# A minibinder against 5-formyltetrahydrofolate cyclo-ligase

The binder covered a surface of bacterial 5-formyltetrahydrofolate cyclo-ligase made largely of loops and strands, where aromatic and aliphatic side chains lay beside charged ones. Every structure and every judgement of binding here came from computer prediction, not measurement.

Target sequence: MSMTKSKFREISLKKIRNSSKHNKLYKTSLMNKKLLKALKTKRNRKILFYYPLAFEVNILKILNYLRKRNEIYIPFMEGESFKMVPFRLPLKKKKFNIFEAGNTNRNINKIDIAIVPTVGVDGNLQRVGFGKGMYDRFFDKLKKRPYIIFTQLEFCYTKEHICDDYDVACDLLLTPSKTITKVIREKNRK

Starting binder, 66 residues: MKLTREEQIAQVALFMYNALSNEGITIKTFEEFKEEGFGDAEFSEEDEKKYKEEFEKIKKEKLKNN

Predicted starting complex, target first:
């Protein structure tokens, strides 16, 4: 293998940032349809979302749909990782202070479904992010692994196995052009 | 209860700064913040001023807490 994780990240970021400047509304519409198909029946679940940056899939429409019947959380930076905080819009002044102060003292240690923005994906469906390992450390601390969906605005994939063992993998990869489900290996059955 | 326009801008700026921090993206200037967070979104001159004020406030707070 001649491509490193660092090199693949660099190439993938360039593609994604460039892609975010072209046909973003159309790509967002496709992604919202895919996310809705995967998630529309979920009720009473704890779901981790993200607040989308310009080069990430804008999932706010699906987030707002699901928050009506589910508990929605977003990451909030804490040290070298993040904690989950409840997401509510519009925020009241009191609830705004909750984000700033981390006013929820409860450690939320259970998530049923996580929607994770992703720069690149390798042959094991493992995440390549911005290189800070925030999601990997967060998921490593959970007692039960959630169902993990990666989103990409552009399909940035290598068939090579370039990630480290601790890099989180998805169960479902969604991009405008591709949908990939992790194949579960079955034991031999009679 | 309804947030004022200034409160909405402050909230969005905070969410966006936090999202950049969650990804480990270091932002030094408001221009970088605007590009990474909002992309090609257009702002009124009034709104842009308020976003810049909020960005600088948040950046100053985060440096103080390091």
């Amino acid at each position: 293998m001649s491509m490193t994780k660092s090199k693949f990240r660099e190439i993938s970021l360039k593609k994604i940032r460039n892609s975010s400047k072209h046909n973003k509304l159309y790509k967002t519409s496709l992604m919202n349809k895919k996310l809705l198909k995967a998630l529309k029946t979920k009720r009473n679940r704890k779901i981790l979302f993200y607040y989308p940056l310009a080069f990430e899939v804008n999932i706010l429409k699906i987030l707002n749909y699901l928050r009506k019947r589910n508990e929605i959380y977003i990451p909030f930076m804490e040290g070298e990782s993040f904690k989950m905080v409840p997401f509510r819009l519009p925020l009241k002044k009191k609830k705004f202070n909750i984000f700033e102060a981390g006013n929820t003292n409860r450690n939320i240690n259970k998530i049923d479904i996580a929607i994770v923005p992703t720069v690149g994906v390798d042959g094991n469906l493992q995440r390549v992010g911005f290189g800070k390992g925030m999601y990997d450390r967060f998921f490593d601390k959970l007692k039960k692994r959630p169902y993990i969906i990666f989103t990409q605005l552009e399909f940035c994939y290598t068939k090579e196995h370039i990630c480290d063992d601790y890099d989180v993998a998805c169960d479902l990869l969604l991009t405008p052009s591709k949908t990939i489900t992790k194949v579960i290996r079955e034991k031999n059955r009679k | 209860m309804k947030l004022t326009r200034e409160e909405q801008i402050a909230q969005v700026a905070l969410f966006m700064y936090n999202a950049l921090s969650n990804e480990g993206i270091t932002i030094k200037t408001f221009e970088e913040f605007k590009e990474e967070g909002f992309g090609d979104a257009e702002f009124s001159e009034e709104d842009e001023k308020k976003y810049k004020e909020e960005f600088e406030k948040i950046k100053k707070e985060k440096l103080k807490n390091n």

The binder's first helix ran across target Y51, L53 and P75 to M77, while its second reached target R17, K21 and A54. Each variant was compared with the parent sequence, the best design up to that point. All changes were made in the binder.

## 1. N18->W/G37->F

N18, in the first helix, hydrogen-bonded to the backbone of target P75 and M77 and lay against F76. G37, in the second, shared a backbone hydrogen bond with target A54. Given these changes, the binder was predicted to bind far worse. No reliable pose emerged. Large rings may have crowded sites so close to the target backbone, though neither change could be blamed individually.

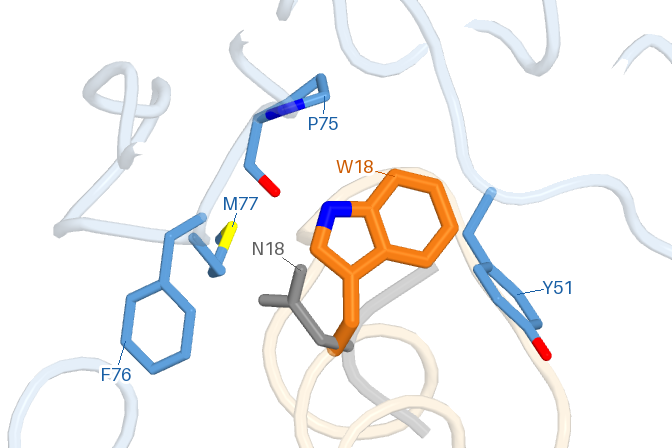
N18->W laid onto the parent's pose near target P75, F76 and M77, with the old side chain gray, the new one orange and target residues blue. These views use one predicted model apiece and draw its polar contacts as dashes; some don't hold up in repeat predictions, and the text doesn't count them.

## 2. F15->L

F15, in the first helix, sat among target Y51, I74, F87, L91 and F99. Modelling placed the variant above the parent sequence, and the change was kept. Leucine touched only Y51 and F99, so the contacts did not explain the gain. A smaller hydrophobic group may have let the helix settle more comfortably.

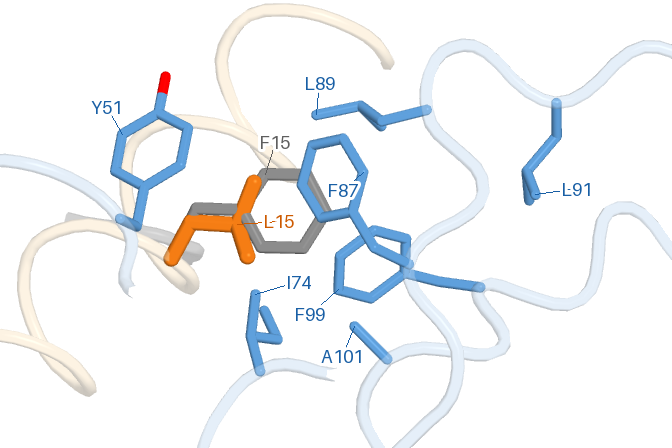
F15->L among target Y51, I74, F87, L91 and F99.

## 3. E7->W

E7, early in the first helix, only grazed target N97. The variant was computed to fall far short of the parent sequence. It had no dependable pose, and the loss of so faint a contact offered little explanation.

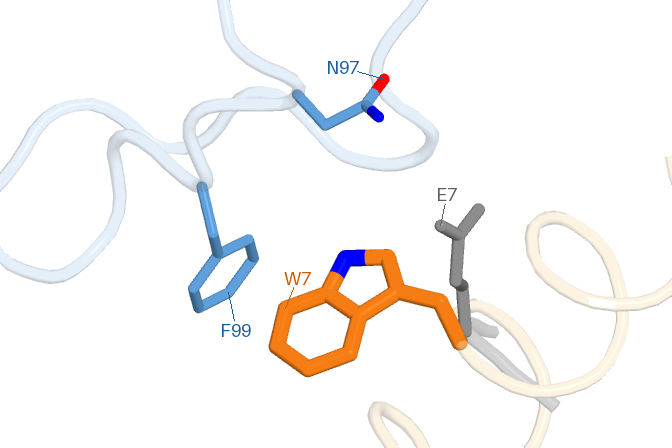
E7->W laid onto the parent's pose near target N97 and F99.

## 4. I25->Q/K62->Q

I25, in the loop after the first helix, rested on target F130, while K62, in the third helix, made no lasting contact. Predicted binding worsened. Q25 still reached F130, and Q62 stayed clear of the interface. A polar amide was probably a poorer partner for the ring than isoleucine, although the changes were not separated.

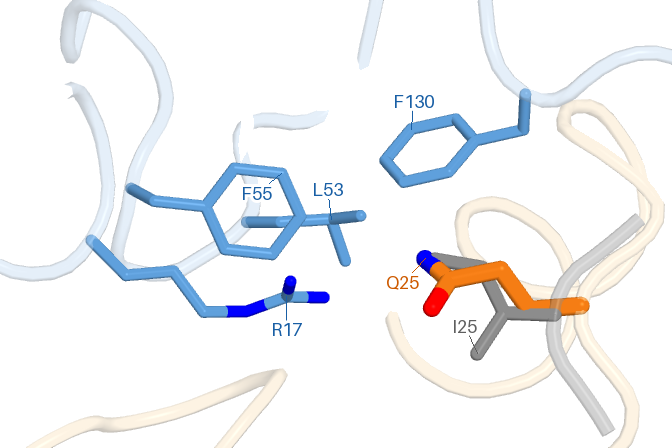
I25->Q near target L53, F55 and F130.

## 5. L15->N/N18->S

L15 touched target Y51 and F99, and N18 bridged the target backbone at P75 and M77. The variant's predicted affinity sank below that of the parent sequence. N15 lost F99, S18 lost the bond to P75, and binder Y17 gained a contact with target M77. Either the polar group in a hydrophobic site or the missing hydrogen bond could have been responsible.

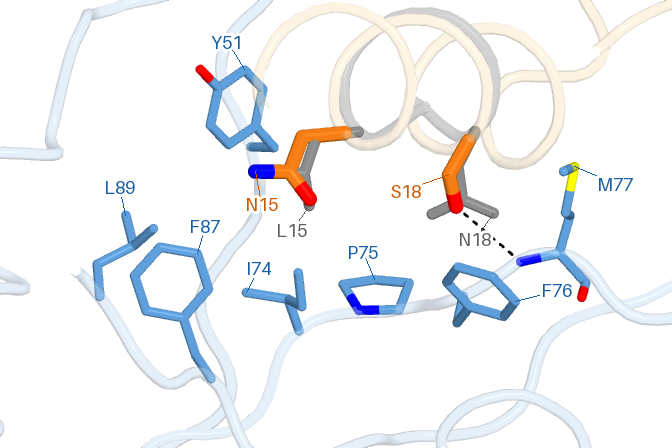
L15->N/N18->S near target Y51, P75, F76, M77 and F87.

## 6. T4->S/N18->S

T4, in the opening loop, had no stable partner on the target, while N18 held its two bonds to the target backbone. Binding was expected to persist about unchanged, and the parent sequence stayed. S4 made no steady contact either. S18 hydrogen-bonded to M77 and touched F76, and binder Y17 again met M77. Serine thus seemed tolerable here, which pointed to L15->N as the likelier cause of the previous loss.

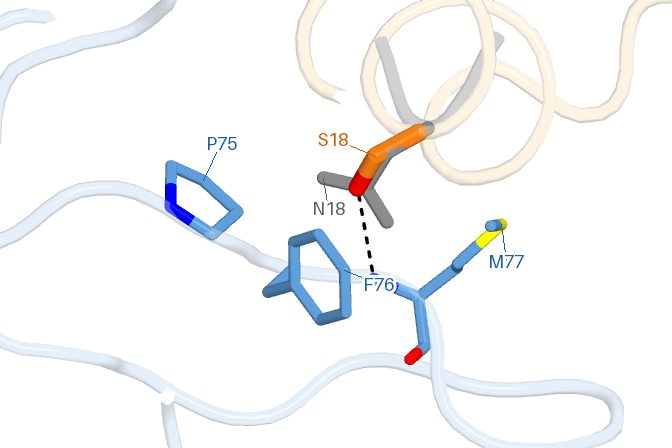
N18->S beside target P75, F76 and M77.

## 7. N22->F

N22, late in the first helix, touched target P75 and hydrogen-bonded to the backbone of P75 and M77. With phenylalanine, the binder was predicted to bind better, and the change was carried forward. The ring nestled against target P75, M77, F82, M134 and Y135. Filling this hydrophobic pocket apparently repaid the lost hydrogen bonds.

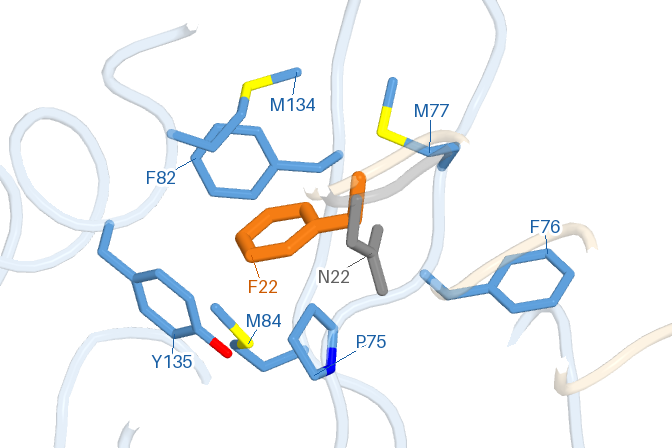
N22->F among target P75, M77, F82, M134 and Y135.

## 8. M16->K

M16, in the first helix, lay against target Y51. The calculation put the variant far below the parent sequence. Lysine merely brushed Y51 and L53. Binder G37 lost its bond to A54 and binder L14 its contact with F99, while binder F38 met target P52 and N58. The binder seemed to have shifted, leaving a charge poorly accommodated in this setting.

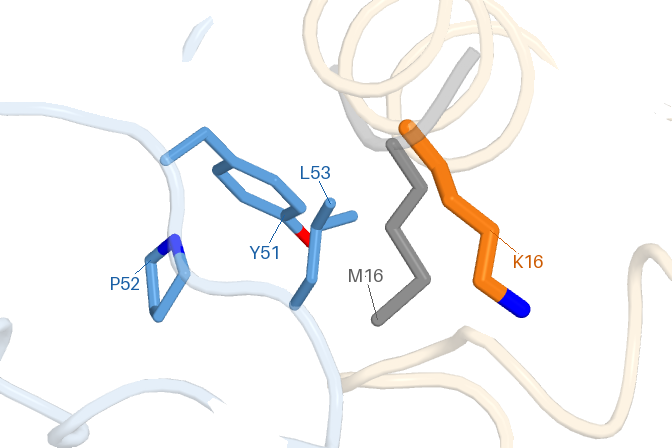
M16->K near target Y51, P52 and L53.

## 9. M16->W/G37->W

M16 rested on target Y51, and G37 was bonded through its backbone to target A54. In prediction, this variant fared far worse than the parent sequence. No trustworthy pose was found. As in the first variant, a large ring at position 37 may have obstructed the backbone's approach, but W16 could also have been at fault.

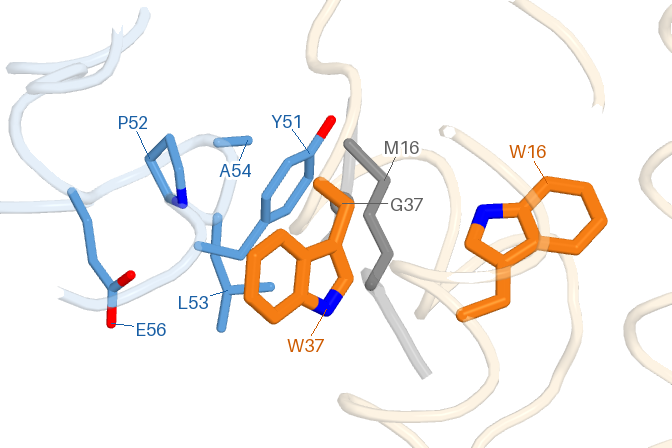
M16->W/G37->W laid onto the parent's pose near target Y51, L53 and A54.

## 10. E35->I

E35, in the second helix, formed a salt bridge with target K21. Predicted binding held roughly steady, and the change was not adopted. Isoleucine gave up the bridge and only skimmed A54. The ion pair had probably contributed little, as is common where water competes for the charges.

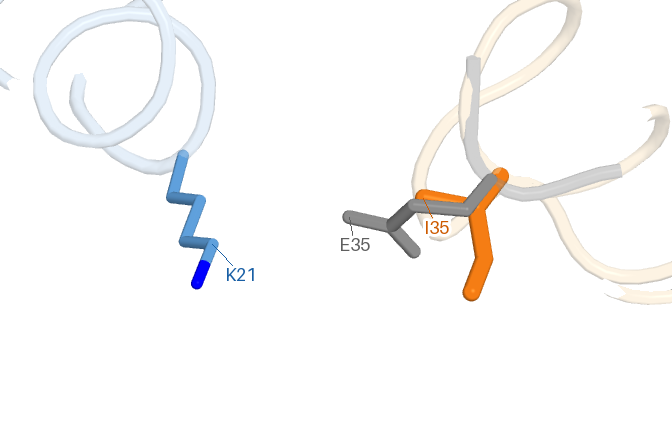
E35->I near target K21.

## 11. Q8->E

Q8, in the first helix, had no persistent contact with the target. The variant's computed affinity stayed about level, so the parent sequence stood. Glutamate found no partner either, which presumably left the added charge with little to do.

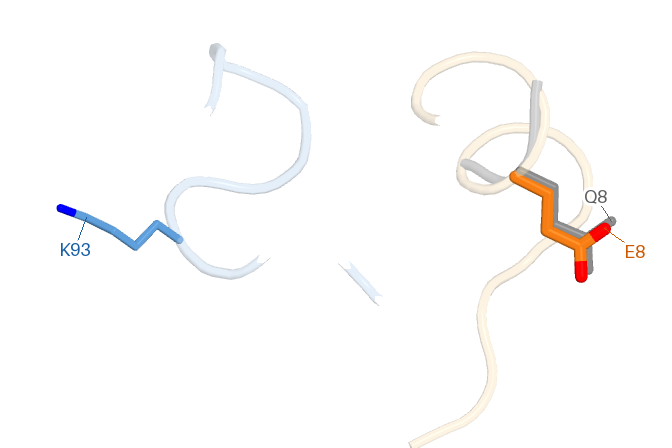
Q8->E with target K93.

## 12. I25->E

Loop residue I25 now lay against both F55 and F130 of the target. Binding was predicted to deteriorate sharply, and no pose could be assigned with confidence. A carboxylate is costly to strip of water, and two phenyl rings would have offered little in return.

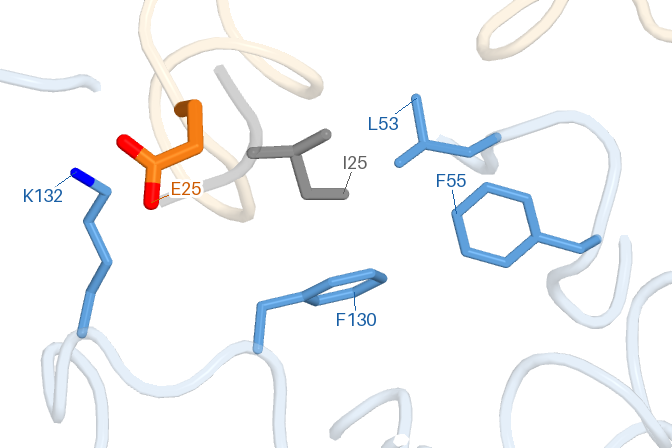
I25->E near target L53, F55, F130 and K132.

## 13. E36->N

E36, in the second helix, made a salt bridge with target R17 and a backbone hydrogen bond with A54. Given asparagine, the binder was expected to bind much as before, and the parent sequence was retained. N36 hydrogen-bonded to R17 and preserved the bond to A54, so a neutral polar partner appeared to suffice.

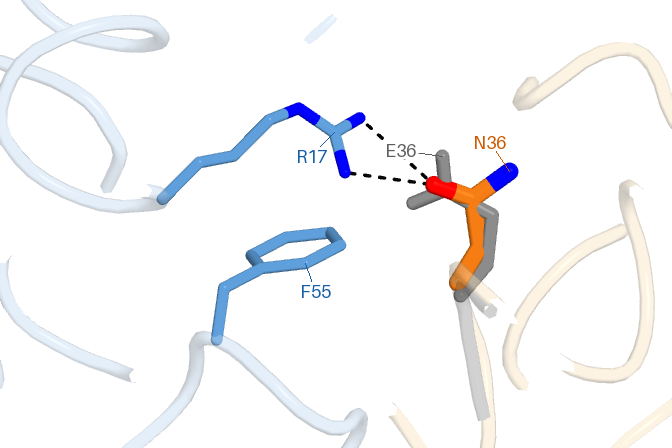
E36->N near target R17 and F55.

## 14. I25->F

I25 was again the starting point, with its contacts to target F55 and F130. Modelling ranked the variant far beneath the parent sequence and yielded no credible pose. Together with the glutamine and glutamate variants, this suggested that the site needed a compact shape as well as hydrophobicity.

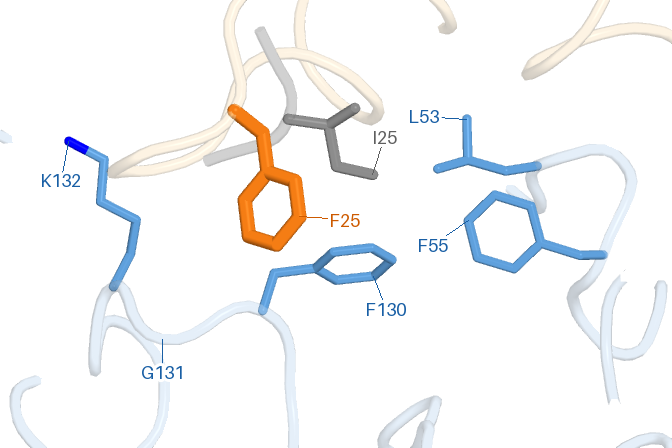
I25->F laid onto the parent's pose near target L53, F55 and F130.

## 15. M16->K/G37->A

M16 touched target Y51, and G37 held the backbone bond to target A54. The variant was predicted to outperform the parent sequence, and both changes were kept. K16 lay against Y51 and hydrogen-bonded to the backbone of P52, while A37 maintained the bond to A54.

Lysine alone had done badly in the same parent, so alanine made the difference in its presence. Alanine favors helices more than glycine does and may have steadied a pose in which lysine found a partner. G37->A was never tried alone.

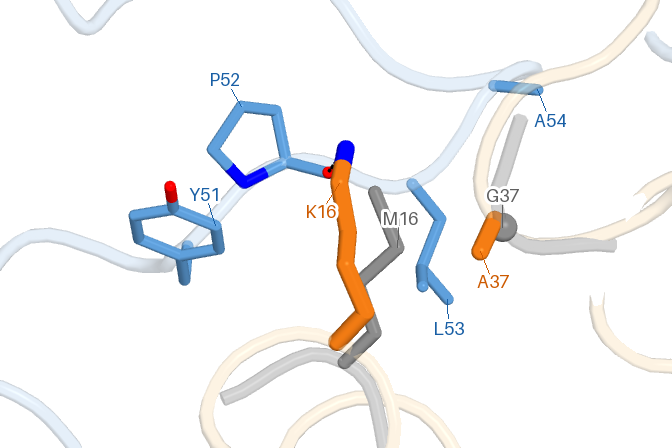
M16->K/G37->A beside target Y51, P52, L53 and A54.

## What the target favors

The best design carried F15->L, M16->K, N22->F and G37->A. It was predicted to bind far better than the starting binder, with a confidently modelled interface.

Final sequence: MKLTREEQIAQVALLKYNALSFEGITIKTFEEFKEEAFGDAEFSEEDEKKYKEEFEKIKKEKLKNN

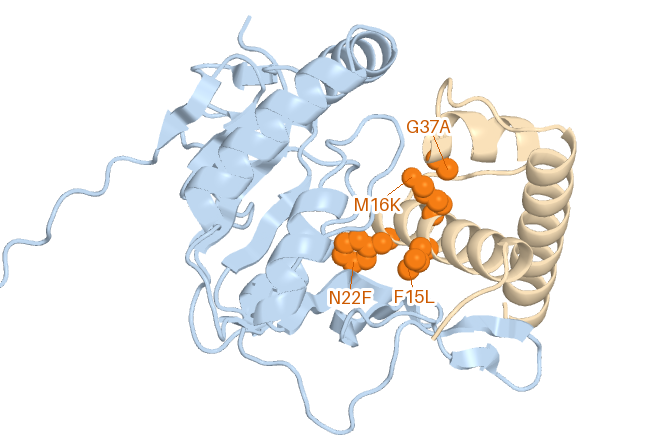
The final complex, with the target pale blue, the binder pale orange and the side chains that differ from the start as orange spheres.

The predictions favored an interface carried by the binder's first helix and the following loop, with hydrophobic groups matched to each site. These were leucine at 15, finally against target Y51, F87 and L91; phenylalanine at 22, in the pocket lined by F82, M134 and Y135; and isoleucine at 25, against F55 and F130.

They also favored hydrogen bonds to the target backbone, from a small polar residue at 18, from the main chain at 36 and 37, and from lysine at 16 when alanine occupied 37. The salt bridges at 35 and 36 each appeared dispensable. The predictions argued against tryptophan at 7, glutamate or phenylalanine at 25, and lysine at 16 on its own. With less certainty, since these came in pairs, they also disfavored large rings at 16, 18 and 37 and polar amides at 15 and 25.